User: The target is cold shock protein CspA from Alphaproteobacteria: MAAGTVKWFNAQKGFGFIQPEDGSADAFVHISAVEQAGQQTLSEGQAVTYDLERGRNGKSSAVNLKIG

The starting antibody Fv is: VH: QVQLQQPGAELVKPGASVKLSCKASGYGFFIFNFNWVKQRPGQGLEWIGNIFAFDGDTHYNEKFKNKATLTVDTSSSTAYMQLSSLTSDDSAVYYCANDTLYDDYWGQGTLVTVSA VL: DIVMTQAAPSVPVTPGESVSISCRSSKSLKDSNGKDQLYWFLQRPGQSPQLLIYRASNRASGVPDRFSGSGSGTAFTLRISRVEAEDVGVYYCLQAIEVPQTFGAGTKLELK

Predicted starting complex, target first:
């Protein structure tokens, strides 16, 4: 479980980034993870907690989002 | 709601090249990881490679590194696989498939027939 | 390359039976997060493959709960409870822990 702040999210493009509070590299977030959290989009500056999960392409993305 | 459209068939001559298309609709094209999979008649599935549309990051099965070239065109939301120096061993159905975190979307496949 | 072995090339079944399909890998499929990068697909006759199970045990969207995946590391099982006629087809496992990704040879589920 990691914590961070939404850097930006574009619902039309279907992705965005979360800035981790620990200063590590920005976390990619796919719109499907946002929809799984019951949201249609994310807003810059929102505090979120999340897990990192490796996809089939070997890249990690944010999942199990919780806002606030 | 994600759909991948592939042409149904391509008839080509030995030694030629063919460029197979995979047009995506639905979510934004940049989030898709496009896989290409070969299936000879009556045979199993063989992974050719993938390309991530966001940054063009590409990985190949070494068996296909001199056979297949994967590209994307973001302006047309289309992934491509070019097959070169075709032989009868290349006759197969070629699928494009897109994975998301939770699901897959597959095209219907393109039957490539290499015949003199 | 990681070799994926599905020992049974076919399994005959009567509708209503439960069956298990096994898949073994020549190397551990666990990623650095402890998740198994093992995927199950069904290819029905004349159709494209369909994802059933991702990361060993999670059902993909729209997949009935009579399909379940289990196992870890190098040994994995797909279980189909109360087989229906629509479940006929070839089941493939896929590893996605390293390049090249590799499929098993498939297990054909056939009605008796």
């Amino acid at each position: 479980m990691a914590a961070g702040t939404v850097k930006w999210f574009n619902a039309q493009k279907g992705f965005g980034f979360i800035q981790p509070e620990d200063g590590s590299a920005d976390a990619f977030v796919h719109i499907s993870a946002v929809e799984q959290a019951g949201q249609q989009t994310l807003s810059e500056g929102q505090a979120v907690t999340y897990d990192l999960e490796r996809g089939r392409n070997g890249k990690s993305s944010a999942v199990n989002l919780k806002i606030g | 709601q994600v759909q991948l459209q592939q042409p149904g068939a391509e008839l080509v001559k030995p030694g030629a090249s063919v460029k197979l298309s995979c047009k995506a609709s639905g979510y934004g094209f940049f989030i898709f990881n496009f896989n290409w999979v070969k299936q000879r008649p009556g045979q199993g599935l063989e992974w050719i490679g993938n390309i991530f549309a966001f940054d063009g990051d590409t990985h190949y099965n070494e068996k296909f590194k001199n056979k297949a070239t994967l590209t994307v065109d973001t302006s047309s939301s289309t992934a491509y696989m070019q097959l070169s120096s075709l032989t009868s061993d290349d006759s197969a159905v070629y699928y494009c498939a897109n994975d998301t975190l939770y699901d897959d979307y597959w095209g219907q496949g393109t039957l490539v027939t290499v015949s003199a | 390359d990681i070799v994926m072995t599905q020992a049974a090339p076919s399994v005959p079944v009567t509708p209503g039976e439960s069956v298990s399909i096994s898949c073994r890998s020549s190397k551990s499929l666990k990623d650095s997060n402890g998740k198994d990068q093992l995927y199950w697909f069904l290819q029905r006759p004349g159709q494209s493959p369909q994802l059933l199970i991702y990361r060993a045990s999670n059902r993909a969207s729209g997949v009935p709960d009579r399909f379940s995946g289990s196992g870890s590391g190098t040994a994995f099982t797909l279980r189909i409870s109360r087989v229906e006629a629509e479940d006929v087809g070839v089941y493939y496992c896929l590893q996605a822990i390293e390049v090249p990704q590799t499929f098993g040879a498939g297990t054909k589920l056939e009605l008796k």

Reply: All structures and binding effects here, however plausible, are predictions rather than measurements.

User: With each chain numbered sequentially and target residues unprefixed, heavy-chain H:D104 salt-bridges R56, and the backbone of light-chain L:I97 hydrogen-bonds to R54. Predict the consequence of H:D104Y+L:I97Q for target engagement.

Reply: Probably far weaker engagement, so the starting design stays. No reliable pose emerges, though removing the negative charge beside R56 is a plausible cause.

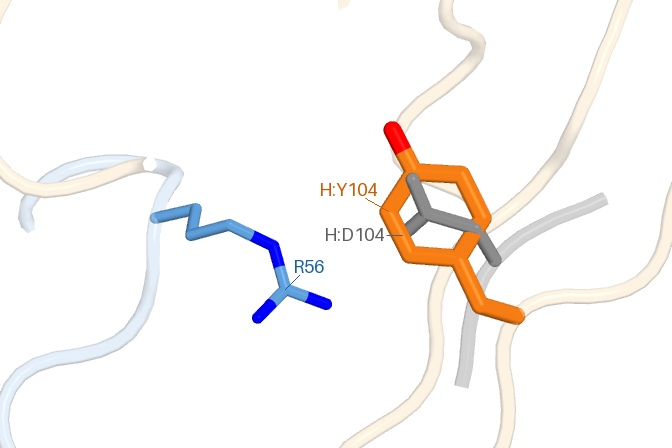
H:D104Y beside R56, with the old side chain gray, the new one orange and the target blue. Dashes in these pictures mark polar contacts in a single prediction; some don't hold up in repeat predictions, and the text doesn't count them.

User: H:F54 rests against F15, L:L94 grazes R56, and L:I97 bonds to R54. Does H:F54V+L:L94S+L:I97Y bind more tightly or more loosely than the start?

Reply: Neither; predicted binding is similar, and the swaps are dropped. H:V54 still meets F15, L:S94 has no lasting contact, and L:Y97 only brushes R54. Hydrogen bonds from L:A96 and L:Q101 also disappear, so the contacts don't explain the tie.

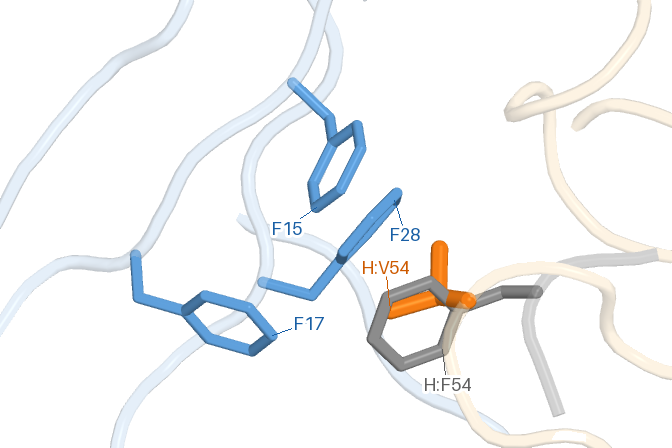
H:F54V beside F15, F17 and F28.

User: H:H59 makes no consistent contact, while L:I97 has its backbone bond to R54. Which better describes H:H59E+L:I97L, a stronger binder or a weaker one?

Reply: Neither; it is modelled as about equivalent, so the start stands. H:E59 barely reaches N57, and H:Y27 picks up E35. L:L97 preserves the bond, as expected of a similar side chain.

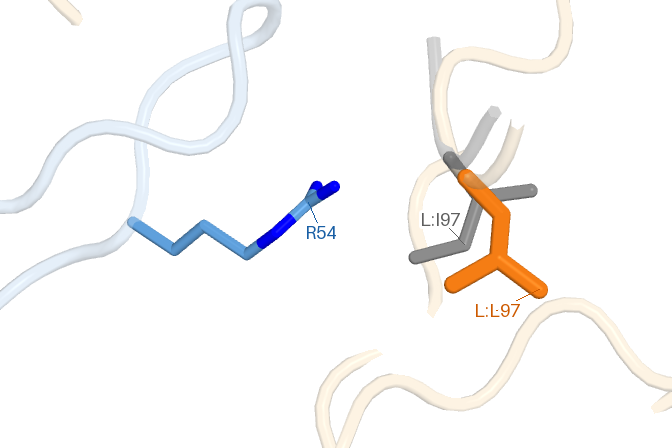
L:I97L beside R54.

User: H:T100 grazes H30, and H:Y102 lies against S32 and Q36. Is H:T100D+H:Y102F, in CDR-H3, an improvement or a regression?

Reply: A predicted improvement, making it the best design so far. H:D100 hydrogen-bonds to S32 through its backbone, H:F102 adds A33 and V63, and L:K35 gains a salt bridge to E53. Shedding the hydroxyl may suit the ring's new nonpolar neighbors, though neither swap is tested alone.

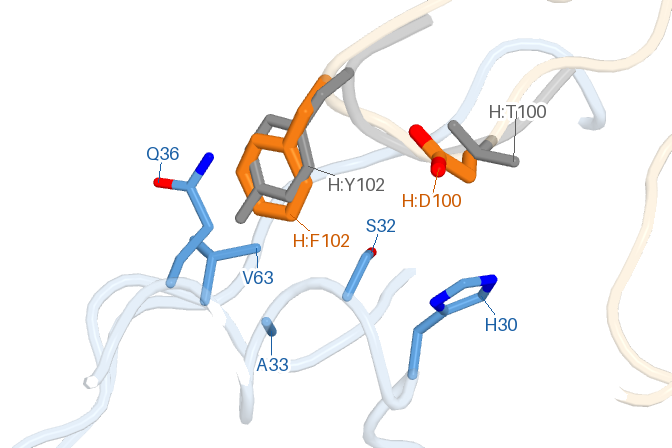
H:T100D+H:Y102F with H30, S32, A33, Q36 and V63.

User: H:D99 now touches and salt-bridges R56, and L:D31 leans on R54. Does H:D99T+L:D31S bind more tightly than the best design so far?

Reply: No; predicted binding is weaker, so neither swap is kept. H:T99 touches R56 without the salt bridge, L:S31 lets go of R54, and L:Q37 loses its bond to the R54 backbone. Taking two acids away from these arginines probably costs electrostatic attraction.

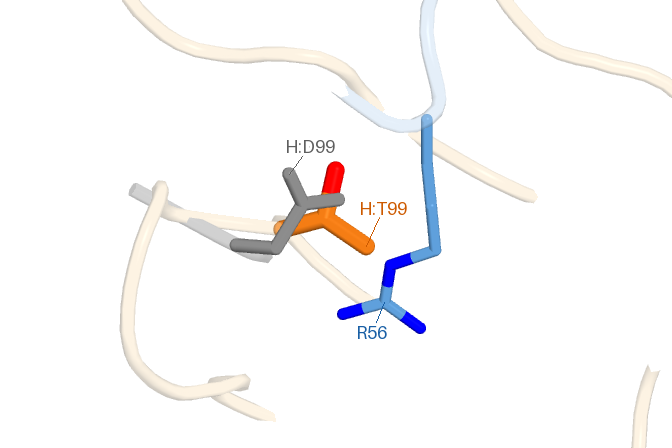
H:D99T beside R56.

User: H:L101 skims G55, S61 and V63, and H:D104 pairs with R56. Predict the consequence of H:L101I+H:D104E for engagement.

Reply: Probably stronger engagement, and both swaps carry forward. H:I101 settles against E53 and V63, while H:E104 keeps the salt bridge and also presses against R56. H:N35 gains a hydrogen bond to that arginine. Glutamate's longer reach and isoleucine's different branching may improve the fit together.

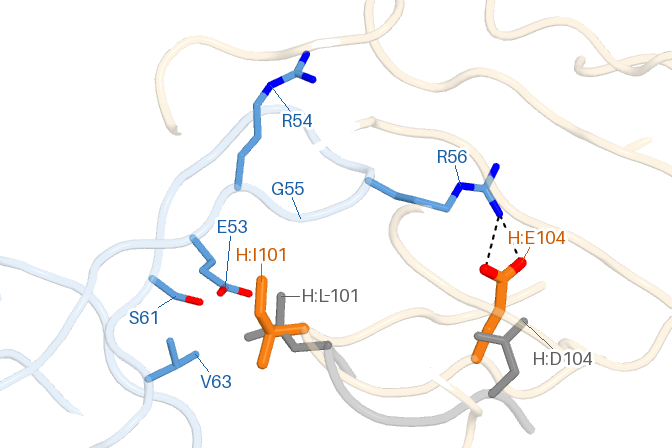
H:L101I+H:D104E with E53, R54, G55, R56, S61 and V63.

User: H:G28 just reaches Q12, and H:F54 sits on F15 and F17. Does H:G28Y+H:F54Y bind more tightly or more loosely than the best design so far?

Reply: Neither; it is expected to bind about as well and is set aside. H:Y28 covers Q12, K13, G14 and I31, and H:Y54 adds F28. Meanwhile H:E104 and L:A96 lose their packing against R56, which may offset those gains.

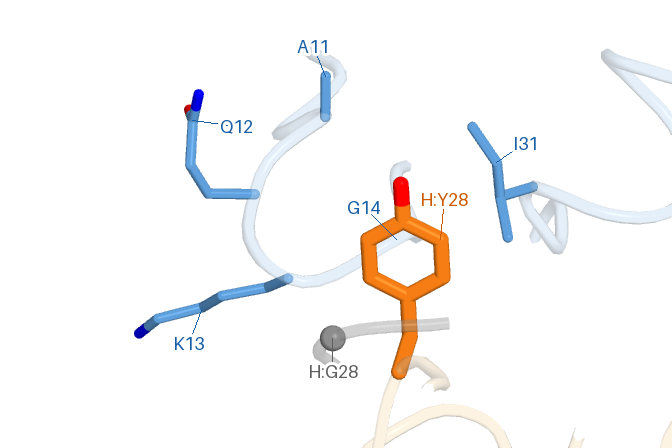
H:G28Y near Q12, K13, G14 and I31, with the old binder laid onto the new pose.

User: H:G28 brushes Q12, H:F30 meets F15, and L:S32 has no regular partner. Is H:G28Y+H:F30L+L:S32E a stronger binder or a weaker one?

Reply: A stronger binder by prediction, and now the best design so far. H:Y28 covers the same patch, H:L30 still meets F15, and L:E32 salt-bridges R54. Since H:G28Y also appears in the preceding tie, its companions likely matter, perhaps through the new charge pair.

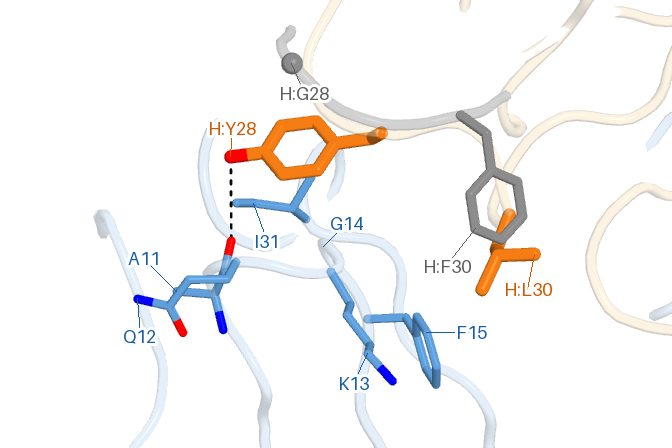
H:G28Y+H:F30L near Q12, K13, G14, F15 and I31, with the old binder laid onto the new pose.

User: H:E104 salt-bridges R56, while L:Q37 touches R54 and hydrogen-bonds to its backbone. Is H:E104W+L:Q37T an improvement or a regression?

Reply: A large predicted regression, so it is discarded. The pose is too uncertain to read contacts from. Bulky, neutral tryptophan cannot replace the salt bridge, and threonine may be too short for glutamine's bond; either could contribute.

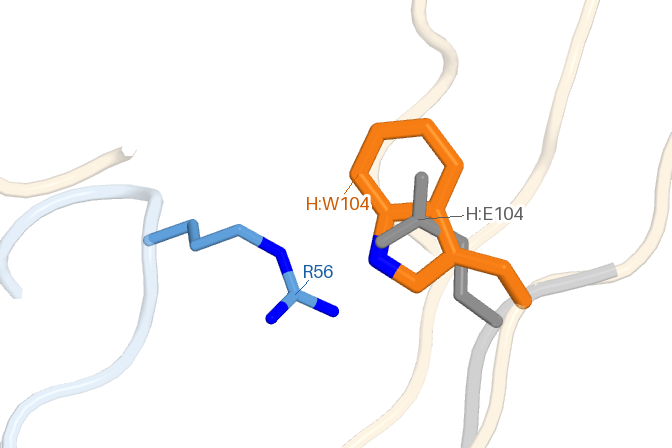
H:E104W beside R56.

User: H:Y28 spans Q12, K13, G14 and I31, H:D100 bonds to H30 and S32, and L:Q37 holds the R54 backbone. Does H:Y28D+H:D100E+L:Q37F bind more tightly than the best design so far?

Reply: No; computed binding is far weaker, and the swaps are dropped. H:D28 salt-bridges K13 but gives up the rest of the patch, H:E100 only grazes H30, and L:F37 lies on R54 and G55 without the bond. H:N35 and H:N50 also lose bonds to R56. One new charge pair apparently cannot repay so much lost hydrogen bonding and packing.

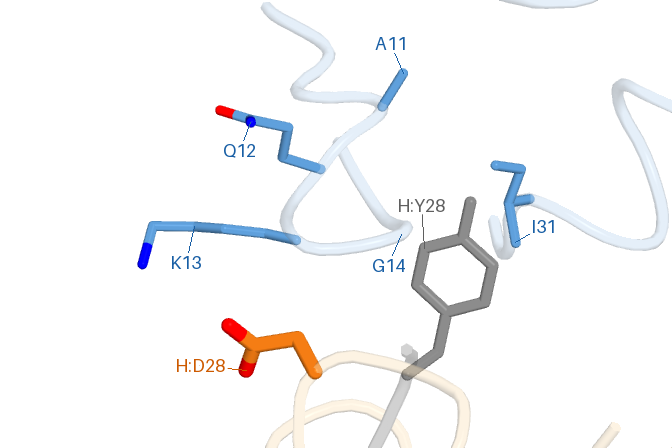
H:Y28D near A11, Q12, K13, G14 and I31.

User: H:F34 has no persistent target contact, and L:I97 bonds to R54 through its own backbone. Predict the consequence of H:F34Y+L:I97E for engagement.

Reply: Probably stronger engagement, so both swaps are kept. H:Y34 still has no persistent contact, while L:E97 retains the backbone bond and adds a salt bridge to R54. That pairing is the likelier cause, though an indirect effect of H:Y34 remains possible.

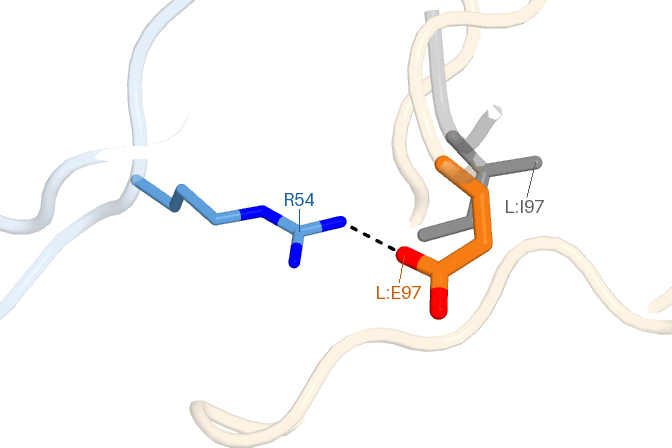
L:I97E beside R54.

User: H:F52 rests against F28, N57 and K59, and H:I101 against H30 and V63. Does H:F52Q+H:I101A bind more tightly or more loosely than the best design so far?

Reply: Much more loosely, as modelled, and it goes no further. H:Q52 trades the ring's packing for a hydrogen bond to N57, and H:A101 scarcely reaches S61 and V63. The bonds from H:N35 and H:N50 to R56 vanish too. Losing hydrophobic bulk probably loosens the fit.

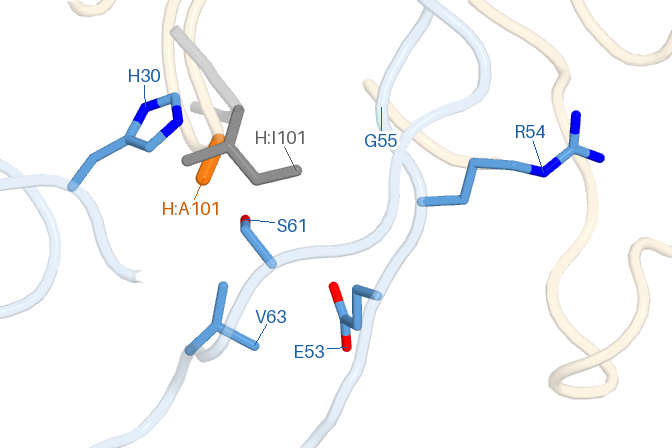
H:I101A near H30, E53, S61 and V63.

User: H:D100 hydrogen-bonds to H30 and S32, and H:E104 pairs with R56. Which better describes H:D100Y+H:E104R, a stronger binder or a weaker one?

Reply: A far weaker one by prediction, so neither swap stays. There is no dependable pose to inspect, but arginine would plausibly repel R56, and tyrosine may crowd the site aspartate fits.

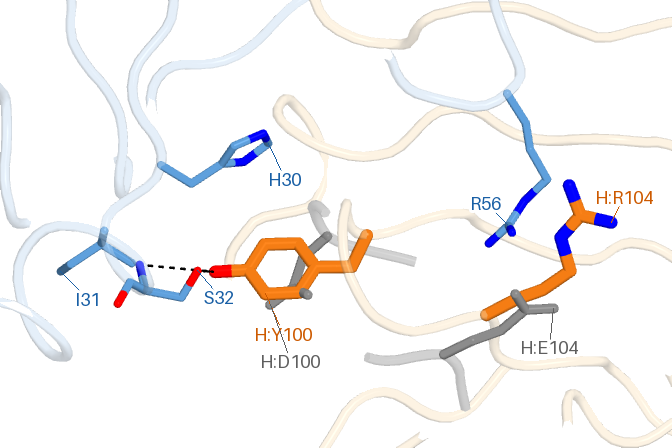
H:D100Y+H:E104R with H30, I31, S32 and R56.

User: H:Y28 covers Q12, K13, G14 and I31, while H:I31 touches G14 and F15 and bonds through its backbone to H30. Is H:Y28W+H:I31K an improvement or a regression?

Reply: A predicted regression, leaving the best design so far unchanged. H:W28 hydrogen-bonds to the A11 and Q12 backbones, and H:K31 bonds to S32 instead of H30. The contacts don't clearly explain the decline, though placing a charge against nonpolar F15 and I31 may be costly.

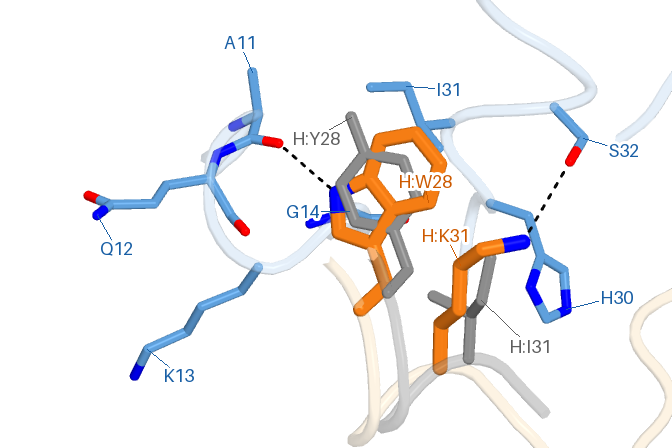
H:Y28W+H:I31K near A11, Q12, K13, G14, H30, I31 and S32.

User: H:I31 contacts G14, F15 and H30, and L:E97 holds R54 by backbone bond and salt bridge. Does H:I31L+L:E97P bind more tightly than the best design so far?

Reply: No; modelled binding is far weaker, and the design is dropped. H:L31 shifts onto F28 and H30 without its backbone bond, and L:P97 meets N57 and G58 instead of R54. Proline removes the charge and constrains the backbone, which may distort the loop, though leucine's shift could also matter.

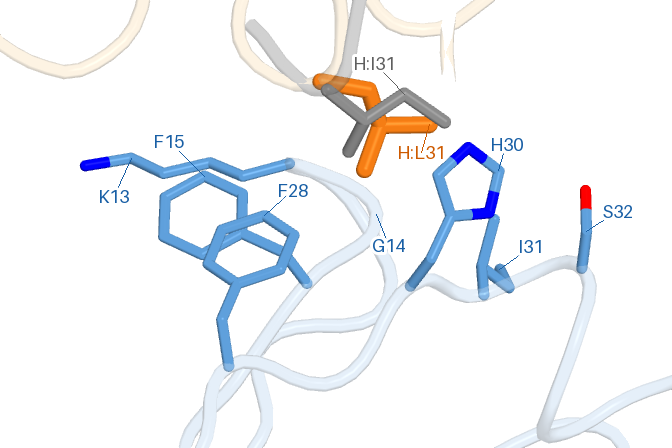
H:I31L near G14, F15, F28 and H30.

User: H:F54 nestles among F15, F17 and F28, and L:D31 now only skims R54. Predict the consequence of H:F54L+L:D31S for engagement.

Reply: Probably weaker engagement, so the swaps are not kept. H:L54 loses F17, L:S31 still skims R54, and L:N33 loses a bond to S60. Reduced aromatic contact may contribute, but valine at H:54 is tolerated in an earlier design. L:D31S appears in two designs predicted to be weaker, so the missing charge is also suspect.

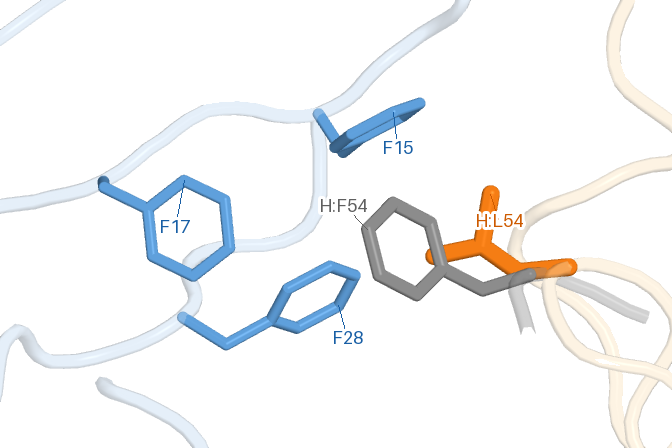
H:F54L beside F15, F17 and F28.

User: Which design is best overall, and what does this target want from a binder?

Reply: The best, predicted to bind far better than the start, carries H:G28Y+H:F30L+H:F34Y+H:T100D+H:L101I+H:Y102F+H:D104E+L:S32E+L:I97E: VH: QVQLQQPGAELVKPGASVKLSCKASGYYFLIFNYNWVKQRPGQGLEWIGNIFAFDGDTHYNEKFKNKATLTVDTSSSTAYMQLSSLTSDDSAVYYCANDDIFDEYWGQGTLVTVSA VL: DIVMTQAAPSVPVTPGESVSISCRSSKSLKDENGKDQLYWFLQRPGQSPQLLIYRASNRASGVPDRFSGSGSGTAFTLRISRVEAEDVGVYYCLQAEEVPQTFGAGTKLELK

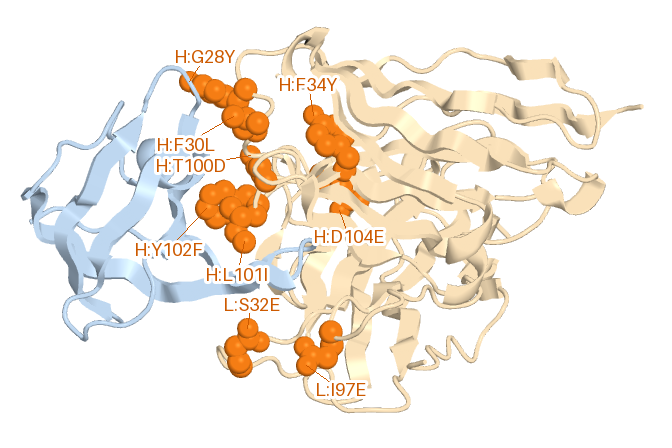
The final complex, with the target pale blue, the binder pale orange and side chains that differ from the start as orange spheres.

The predictions favor acids around the target's basic residues: H:E104 and H:D99 at R56, L:E32 and L:E97 at R54, and H:D55 and H:D57 at K59. Nearby E53 takes the opposite charge, from L:K35 and L:R55. Hydrogen bonds from H:N35, H:N50, L:Q37 and L:Q101 support the arginines, while short, polar H:D100 fits H30 and S32.

They also favor hydrophobic bulk, with H:L30, H:I31, H:F52 and H:F54 over the aromatic patch of F15, F17 and F28, H:I101 and H:F102 against V63, and H:Y28 across Q12 to G14.

Because the swaps come in groups, individual blame is uncertain. The clearest thing to avoid is replacing the acid at H:104 with an aromatic or positive side chain, since every such design is predicted to bind far worse. The predictions also discourage removing other acids near the arginines, stripping bulk from H:52 and H:101, replacing L:Q37, and placing lysine at H:31 or proline at L:97.